Interviewer: How does a small protein grip a surface where greasy side chains lie beside charged arginines? That is the problem at this site on hxlR, an HTH-type transcriptional activator from Flavobacteriales.

The target sequence is: MIALKRCQSQVGKKTIHSMENSTNPENECITYSEKSEKNYDALNTLQLISGKWKILIMKSIAKSCPKRFGELRKDMDSMSQGTLTTQLRELEENGLICRKIYAEVPPKVEYKLSNLGITLLPIISELGNWWQDYSLCIKNK

The starting minibinder is: QELDTSGARQYGYPTNPRSAVDAVRRALRDFGVPEDVARRLLRQARRVARRAEREGYDLDAVFVYYYQRIREAAAAQ

This is the structural model for those sequences.
Amino acid sequence: MIALKRCQSQVGKKTIHSMENSTNPENECITYSEKSEKNYDALNTLQLISGKWKILIMKSIAKSCPKRFGELRKDMDSMSQGTLTTQLRELEENGLICRKIYAEVPPKVEYKLSNLGITLLPIISELGNWWQDYSLCIKNK
Amino acid sequence: QELDTSGARQYGYPTNPRSAVDAVRRALRDFGVPEDVARRLLRQARRVARRAEREGYDLDAVFVYYYQRIREAAAAQ
Repeated sequence: MIALKRCQSQVGKKTIHSMENSTNPENECITYSEKSEKNYDALNTLQLISGKWKILIMKSIAKSCPKRFGELRKDMDSMSQGTLTTQLRELEENGLICRKIYAEVPPKVEYKLSNLGITLLPIISELGNWWQDYSLCIKNK
Repeated sequence: QELDTSGARQYGYPTNPRSAVDAVRRALRDFGVPEDVARRLLRQARRVARRAEREGYDLDAVFVYYYQRIREAAAAQ
């Protein structure tokens, strides 16, 4: 990535391509337009997927769909049954996953991302991309 | 056969055998099924909930299964 060449040429400094605005960007703060964004929209989005487990659960389901309860426990490094149930409940209540429960004993359960949950995956991916760039910048220092 | 979770949420979202059985007990009381049916369904729910915990199944699904059985028993009154 070009970031590595930049860090090499500016020892201990990585330049991520920043967004430029018309307000004196060379000398002052970068200004970002917020006319189309409400004050708490990004925070509310992050709260939907907050905590240790929700992103990991969504990624696990996205990787192999549909997913059974036991498969999710295995992917989550043997997370307790109660914790997984609570996380799945919150994801389902927020409309990010769907649950299908089959009439067997014990009941078979399958999980998949909802259509809304699928639309969140690119956003999660962009958070990961940002982290990769950030990590390269810090690691090269 | 796929089970419907609607209506079950008023009894909570159980995460362990005790809360799953408690939700079944409350539904049995609310729907007013005959005592012999209620005792049988509650005994079954306890046994299946313990098995589900031991074998790593979704405990809320155990409640949803028995919620459906309770509704069927009440409709047969």

Designer: Every structure and change in binding here is a prediction, not a measurement. Each round compares a binder mutation with the current lead, initially the starting design, and only mutations that come out ahead are kept.

Interviewer: Take A61L. In the binder's third helix, A61 rests against target I101 and P107.

Designer: It comes out far behind in the prediction, with no reliable placement on the target. Leucine probably needs more room than this spot offers.

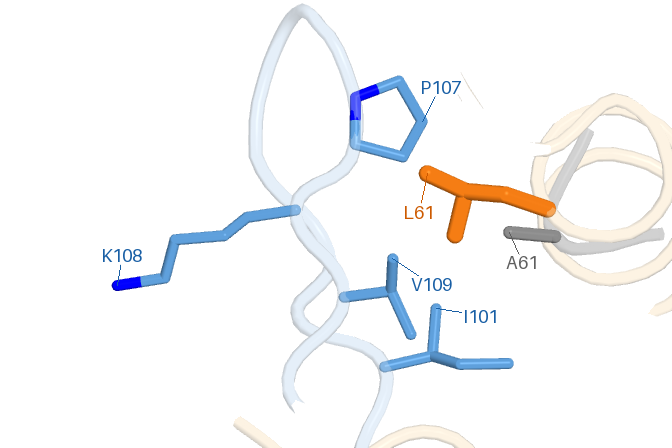
A61L near target I101, P107, K108 and V109, with the old side chain gray, the new one orange and target residues blue. In every panel, a dashed line is a polar contact in that particular model; the text counts only contacts that most of the models share.

Interviewer: What about Y57I? This loop tyrosine lies against target P106, and its backbone hydrogen-bonds to Q81.

Designer: The prediction is about level. Isoleucine keeps the P106 contact without the hydrogen bond, suggesting that a sizeable aliphatic group can stand in for the ring.

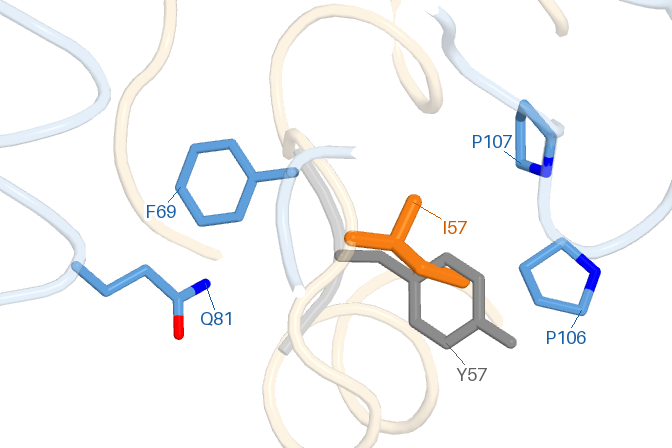
Y57I beside target F69, Q81, P106 and P107.

Interviewer: And E53L, where a glutamate in the second helix only grazes target Q81?

Designer: Essentially a tie. Leucine also just brushes Q81, so this side chain seems to contribute little.

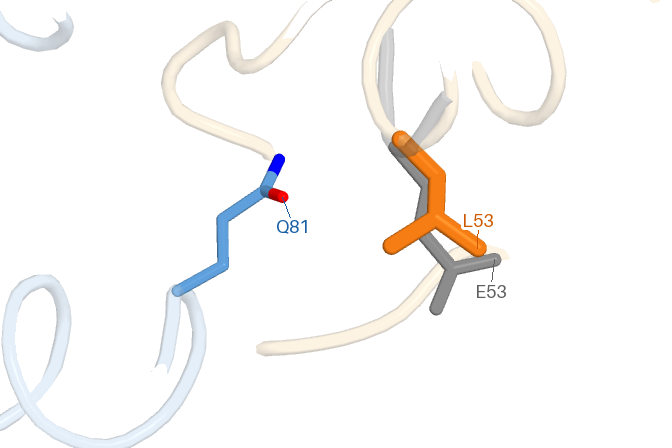
E53L beside target Q81.

Interviewer: Y65R replaces a third-helix tyrosine that covers target A103, V105 and P107. What happens?

Designer: The design falls far behind, and no dependable complex is predicted. Those target residues are nonpolar, and a flexible, charged arginine is probably a poor substitute for a flat ring against them.

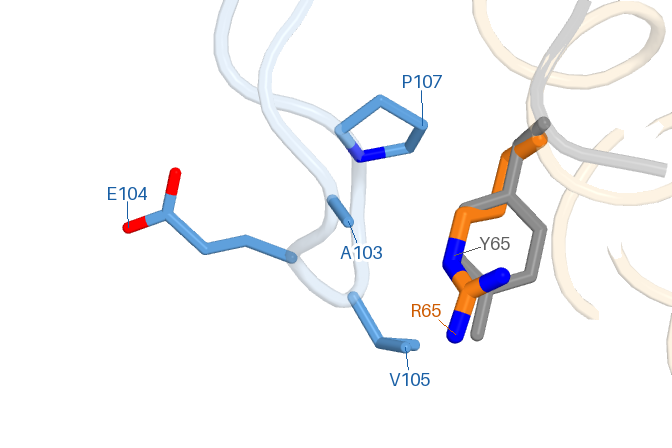
Y65R with target A103, E104, V105 and P107.

Interviewer: How about D58K? This loop aspartate touches target F69 and V109, forms a salt bridge with R99 and hydrogen-bonds to Y111.

Designer: It trails badly in the prediction, without a convincing bound arrangement. The likely cause is that a positive charge now faces R99, turning attraction into repulsion.

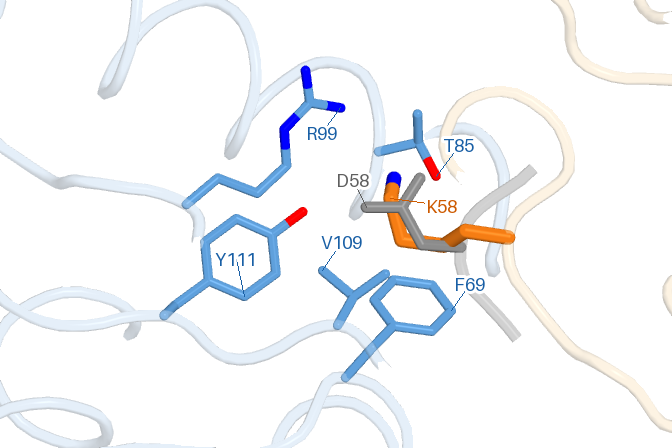
D58K among target F69, R99, V109 and Y111.

Interviewer: Y13W changes a loop tyrosine that leans on target T85 and R89 and hydrogen-bonds to E92 and R99.

Designer: That comes out roughly even. Tryptophan keeps only the R89 contact, and binder T15 leaves target T85. However, binder R9 trades its closeness to target R99 for a salt bridge with E92, binder T5 meets target I101, and the backbone of binder P14 hydrogen-bonds to target R89. The gains may offset the losses.

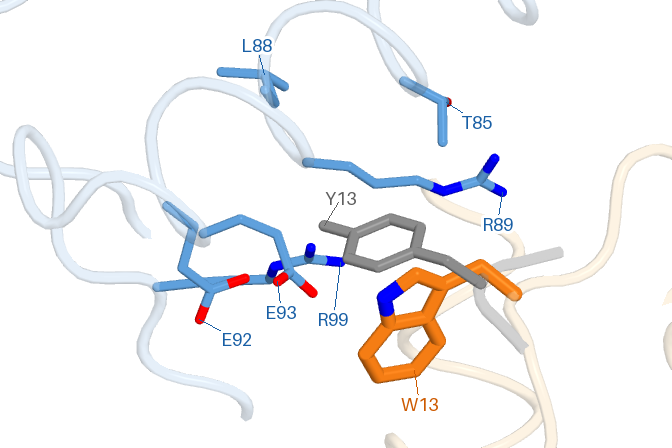
Y13W with target T85, R89, E92 and R99.

Interviewer: What does A52Y do? This second-helix alanine hydrogen-bonds through its backbone to target Q81.

Designer: Predicted binding hardly changes, though the binder shifts. The tyrosine lies against Q81, and binder R9, G56 and D58 gain contacts with target E93, Q81 and Y111, respectively. Meanwhile, the binder's first three residues lose their backbone bonds to target I101 and A103 and their contact with K100. It looks like an even exchange.

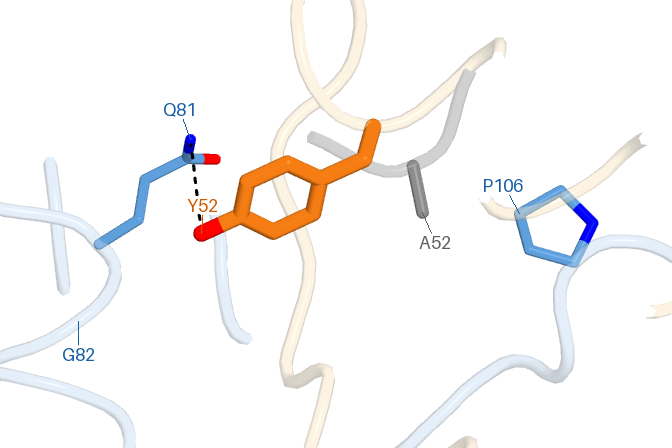
A52Y near target Q81, G82 and P106.

Interviewer: E53H returns to the glutamate that skims target Q81.

Designer: It lands neither ahead nor behind. Histidine makes the same faint contact, consistent with a tolerant position at the rim.

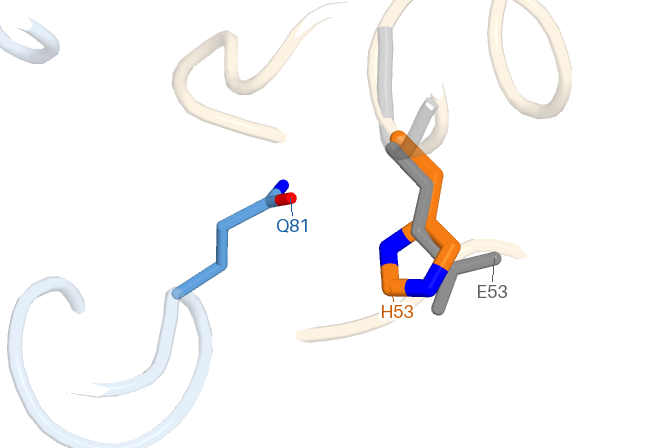
E53H beside target Q81.

Interviewer: And D58E, at the aspartate that meets target F69, R99, V109 and Y111?

Designer: This comes out ahead in the prediction and becomes the current lead. Glutamate keeps the same packing, salt bridge and hydrogen bond, so the contacts alone don't explain the gain. Its extra methylene may let the negative charge reach R99 more comfortably.

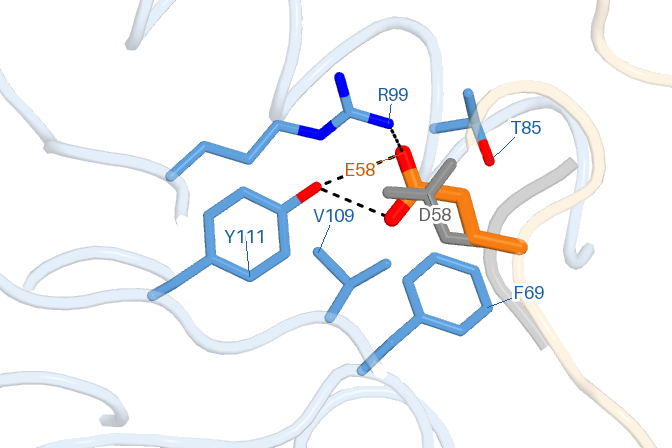
D58E among target F69, R99, V109 and Y111.

Interviewer: P17R changes a first-helix proline with no persistent target contact.

Designer: The prediction puts it ahead, so the current lead now carries P17R/D58E. Arginine finds no lasting partner on the target either. An effect on the binder's own helix or overall charge is possible, but the interface offers no explanation.

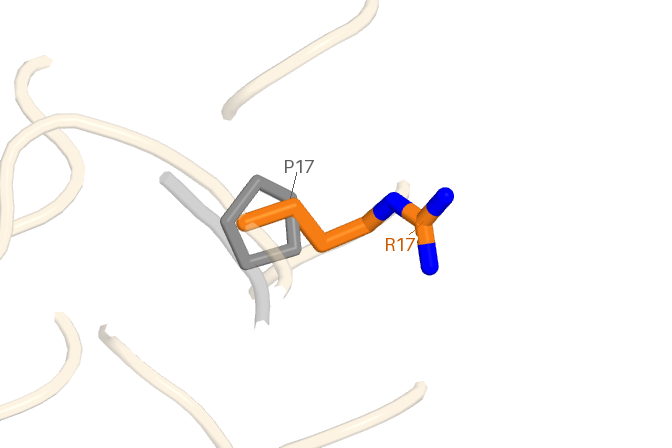
P17R, with no target residue near enough to draw.

Interviewer: What about Q1E? The binder's first residue pairs its backbone with that of target A103.

Designer: It is level with the current lead. Glutamate keeps that hydrogen bond and adds some packing against A103. A backbone interaction presumably cares little about this side-chain swap.

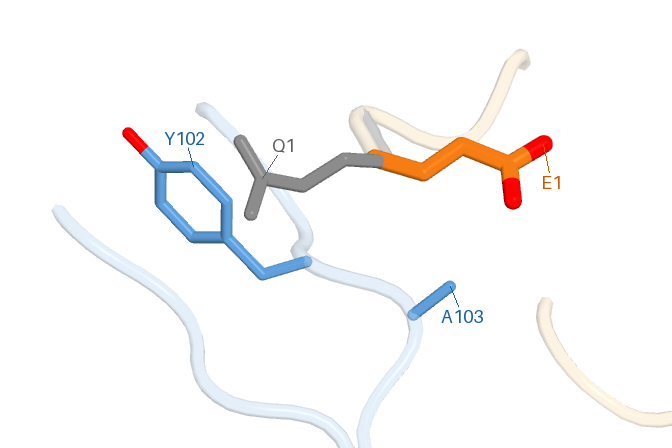
Q1E beside target Y102 and A103.

Interviewer: Nearby is L3K. The leucine nestles against target I101 and A103 and shares a backbone hydrogen bond with I101.

Designer: That drops far behind in the prediction. Lysine makes no stable contact, and binder Q1 and E2 let go of target A103 and K100, although binder Y57 picks up target P107. Leucine's nonpolar side chain probably holds the whole tail against the target strand.

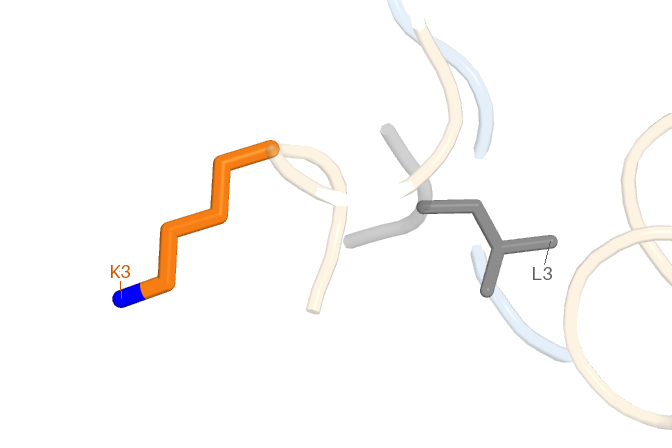
L3K, with the old binder laid onto the new pose and no target residue near enough to draw.

Interviewer: How does Y57V fare? The tyrosine still touches target P106, with its backbone bonded to Q81.

Designer: It comes out far behind. Valine still reaches P106, but the Q81 bond goes, binder A52 loses target P106, and binder E58 loses target V109. Isoleucine is tolerated without that bond, so valine may be too small to support the loop. That is uncertain, because Y57I is made in a design without P17R/D58E.

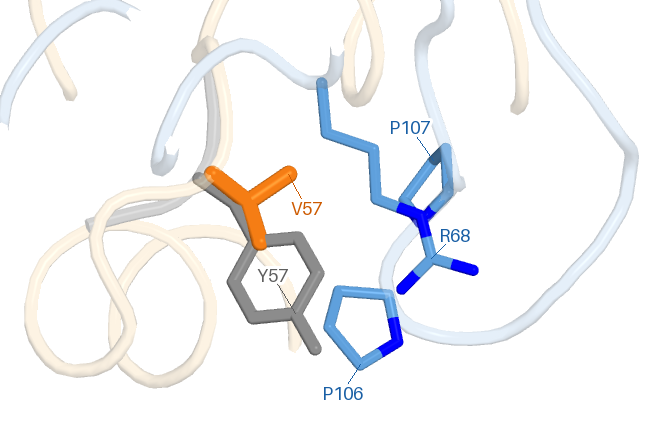
Y57V near target R68, P106 and P107.

Interviewer: V62P alters a third-helix valine that has only glancing contact with target P107.

Designer: The prediction leaves it far behind, with no trustworthy docking. Proline lacks the backbone hydrogen that a helix needs, so it probably distorts the segment carrying binder A61 and Y65.

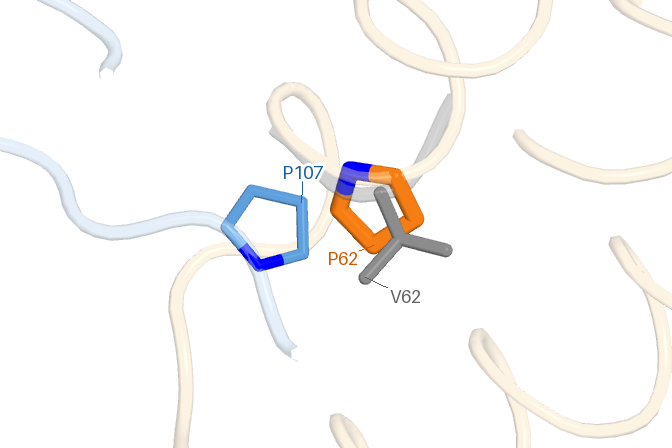
V62P beside target P107.

Interviewer: And G56D? This loop glycine lies just within reach of target F69, R73 and Q81.

Designer: It moves ahead in the prediction and joins the current lead. Aspartate settles against target G70 and R73, with a backbone-to-backbone hydrogen bond to G70, a salt bridge to R73 and a hydrogen bond to Q81. Binder Y57 also gains target P107. The carboxylate seems to engage polar partners that glycine leaves unused.

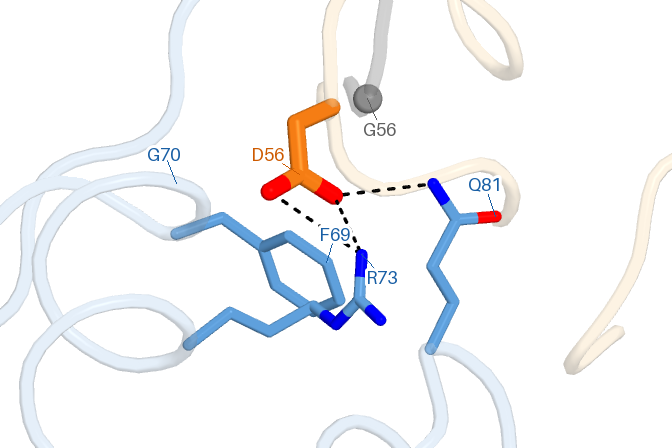
G56D among target F69, G70, R73 and Q81.

Interviewer: D56V then replaces that aspartate, with its bonds to target G70, R73 and Q81.

Designer: Valine comes out far behind in the prediction, so aspartate stays. It touches all three, plus F69, but makes none of those bonds. Binder E53 also loses its backbone bond to target Q81, and binder E58 loses target V109. Filling the space is apparently not enough, and a branched side chain may also strain the loop.

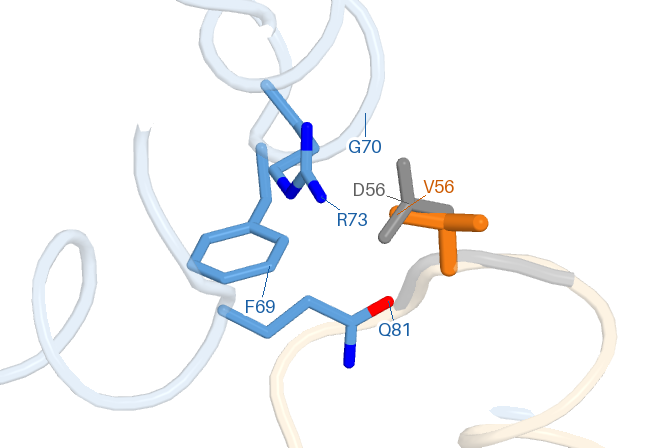
D56V among target F69, G70, R73 and Q81.

Interviewer: Which design is best overall?

Designer: The one carrying P17R/G56D/D58E, which comes out far ahead of the start in the prediction and has a confidently modelled interface.

Its sequence is: QELDTSGARQYGYPTNRRSAVDAVRRALRDFGVPEDVARRLLRQARRVARRAEREDYELDAVFVYYYQRIREAAAAQ

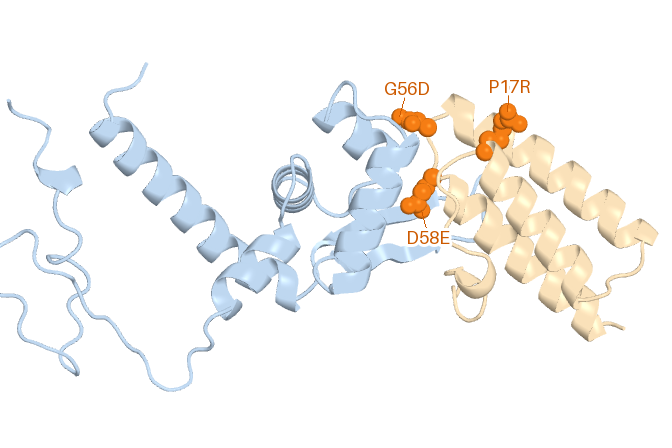
The final complex, with the target pale blue, the binder pale orange and the P17R/G56D/D58E side chains as orange spheres.

Interviewer: So what does this target want from a binder?

Designer: The predictions favor acidic side chains facing its arginines: aspartate at binder position 56 for target R73, and glutamate at 58 for target R99 and Y111. Binder D60 also pairs with R99, though no mutation tests it.

They also favor nonpolar cover for the target's stretch from I101 to P107. On the binder, that means leucine at 3, a small residue like alanine at 61, tyrosine at 65, and tyrosine or perhaps isoleucine at 57. Arginine at 17 is favored for unclear reasons, while positions 1, 13, 52 and 53 tolerate the substitutions tried.

The predictions argue against positive charge at binder positions 3, 58 and 65, extra bulk at 61, valine at 56 or 57, and proline at 62, inside the helix that faces the target.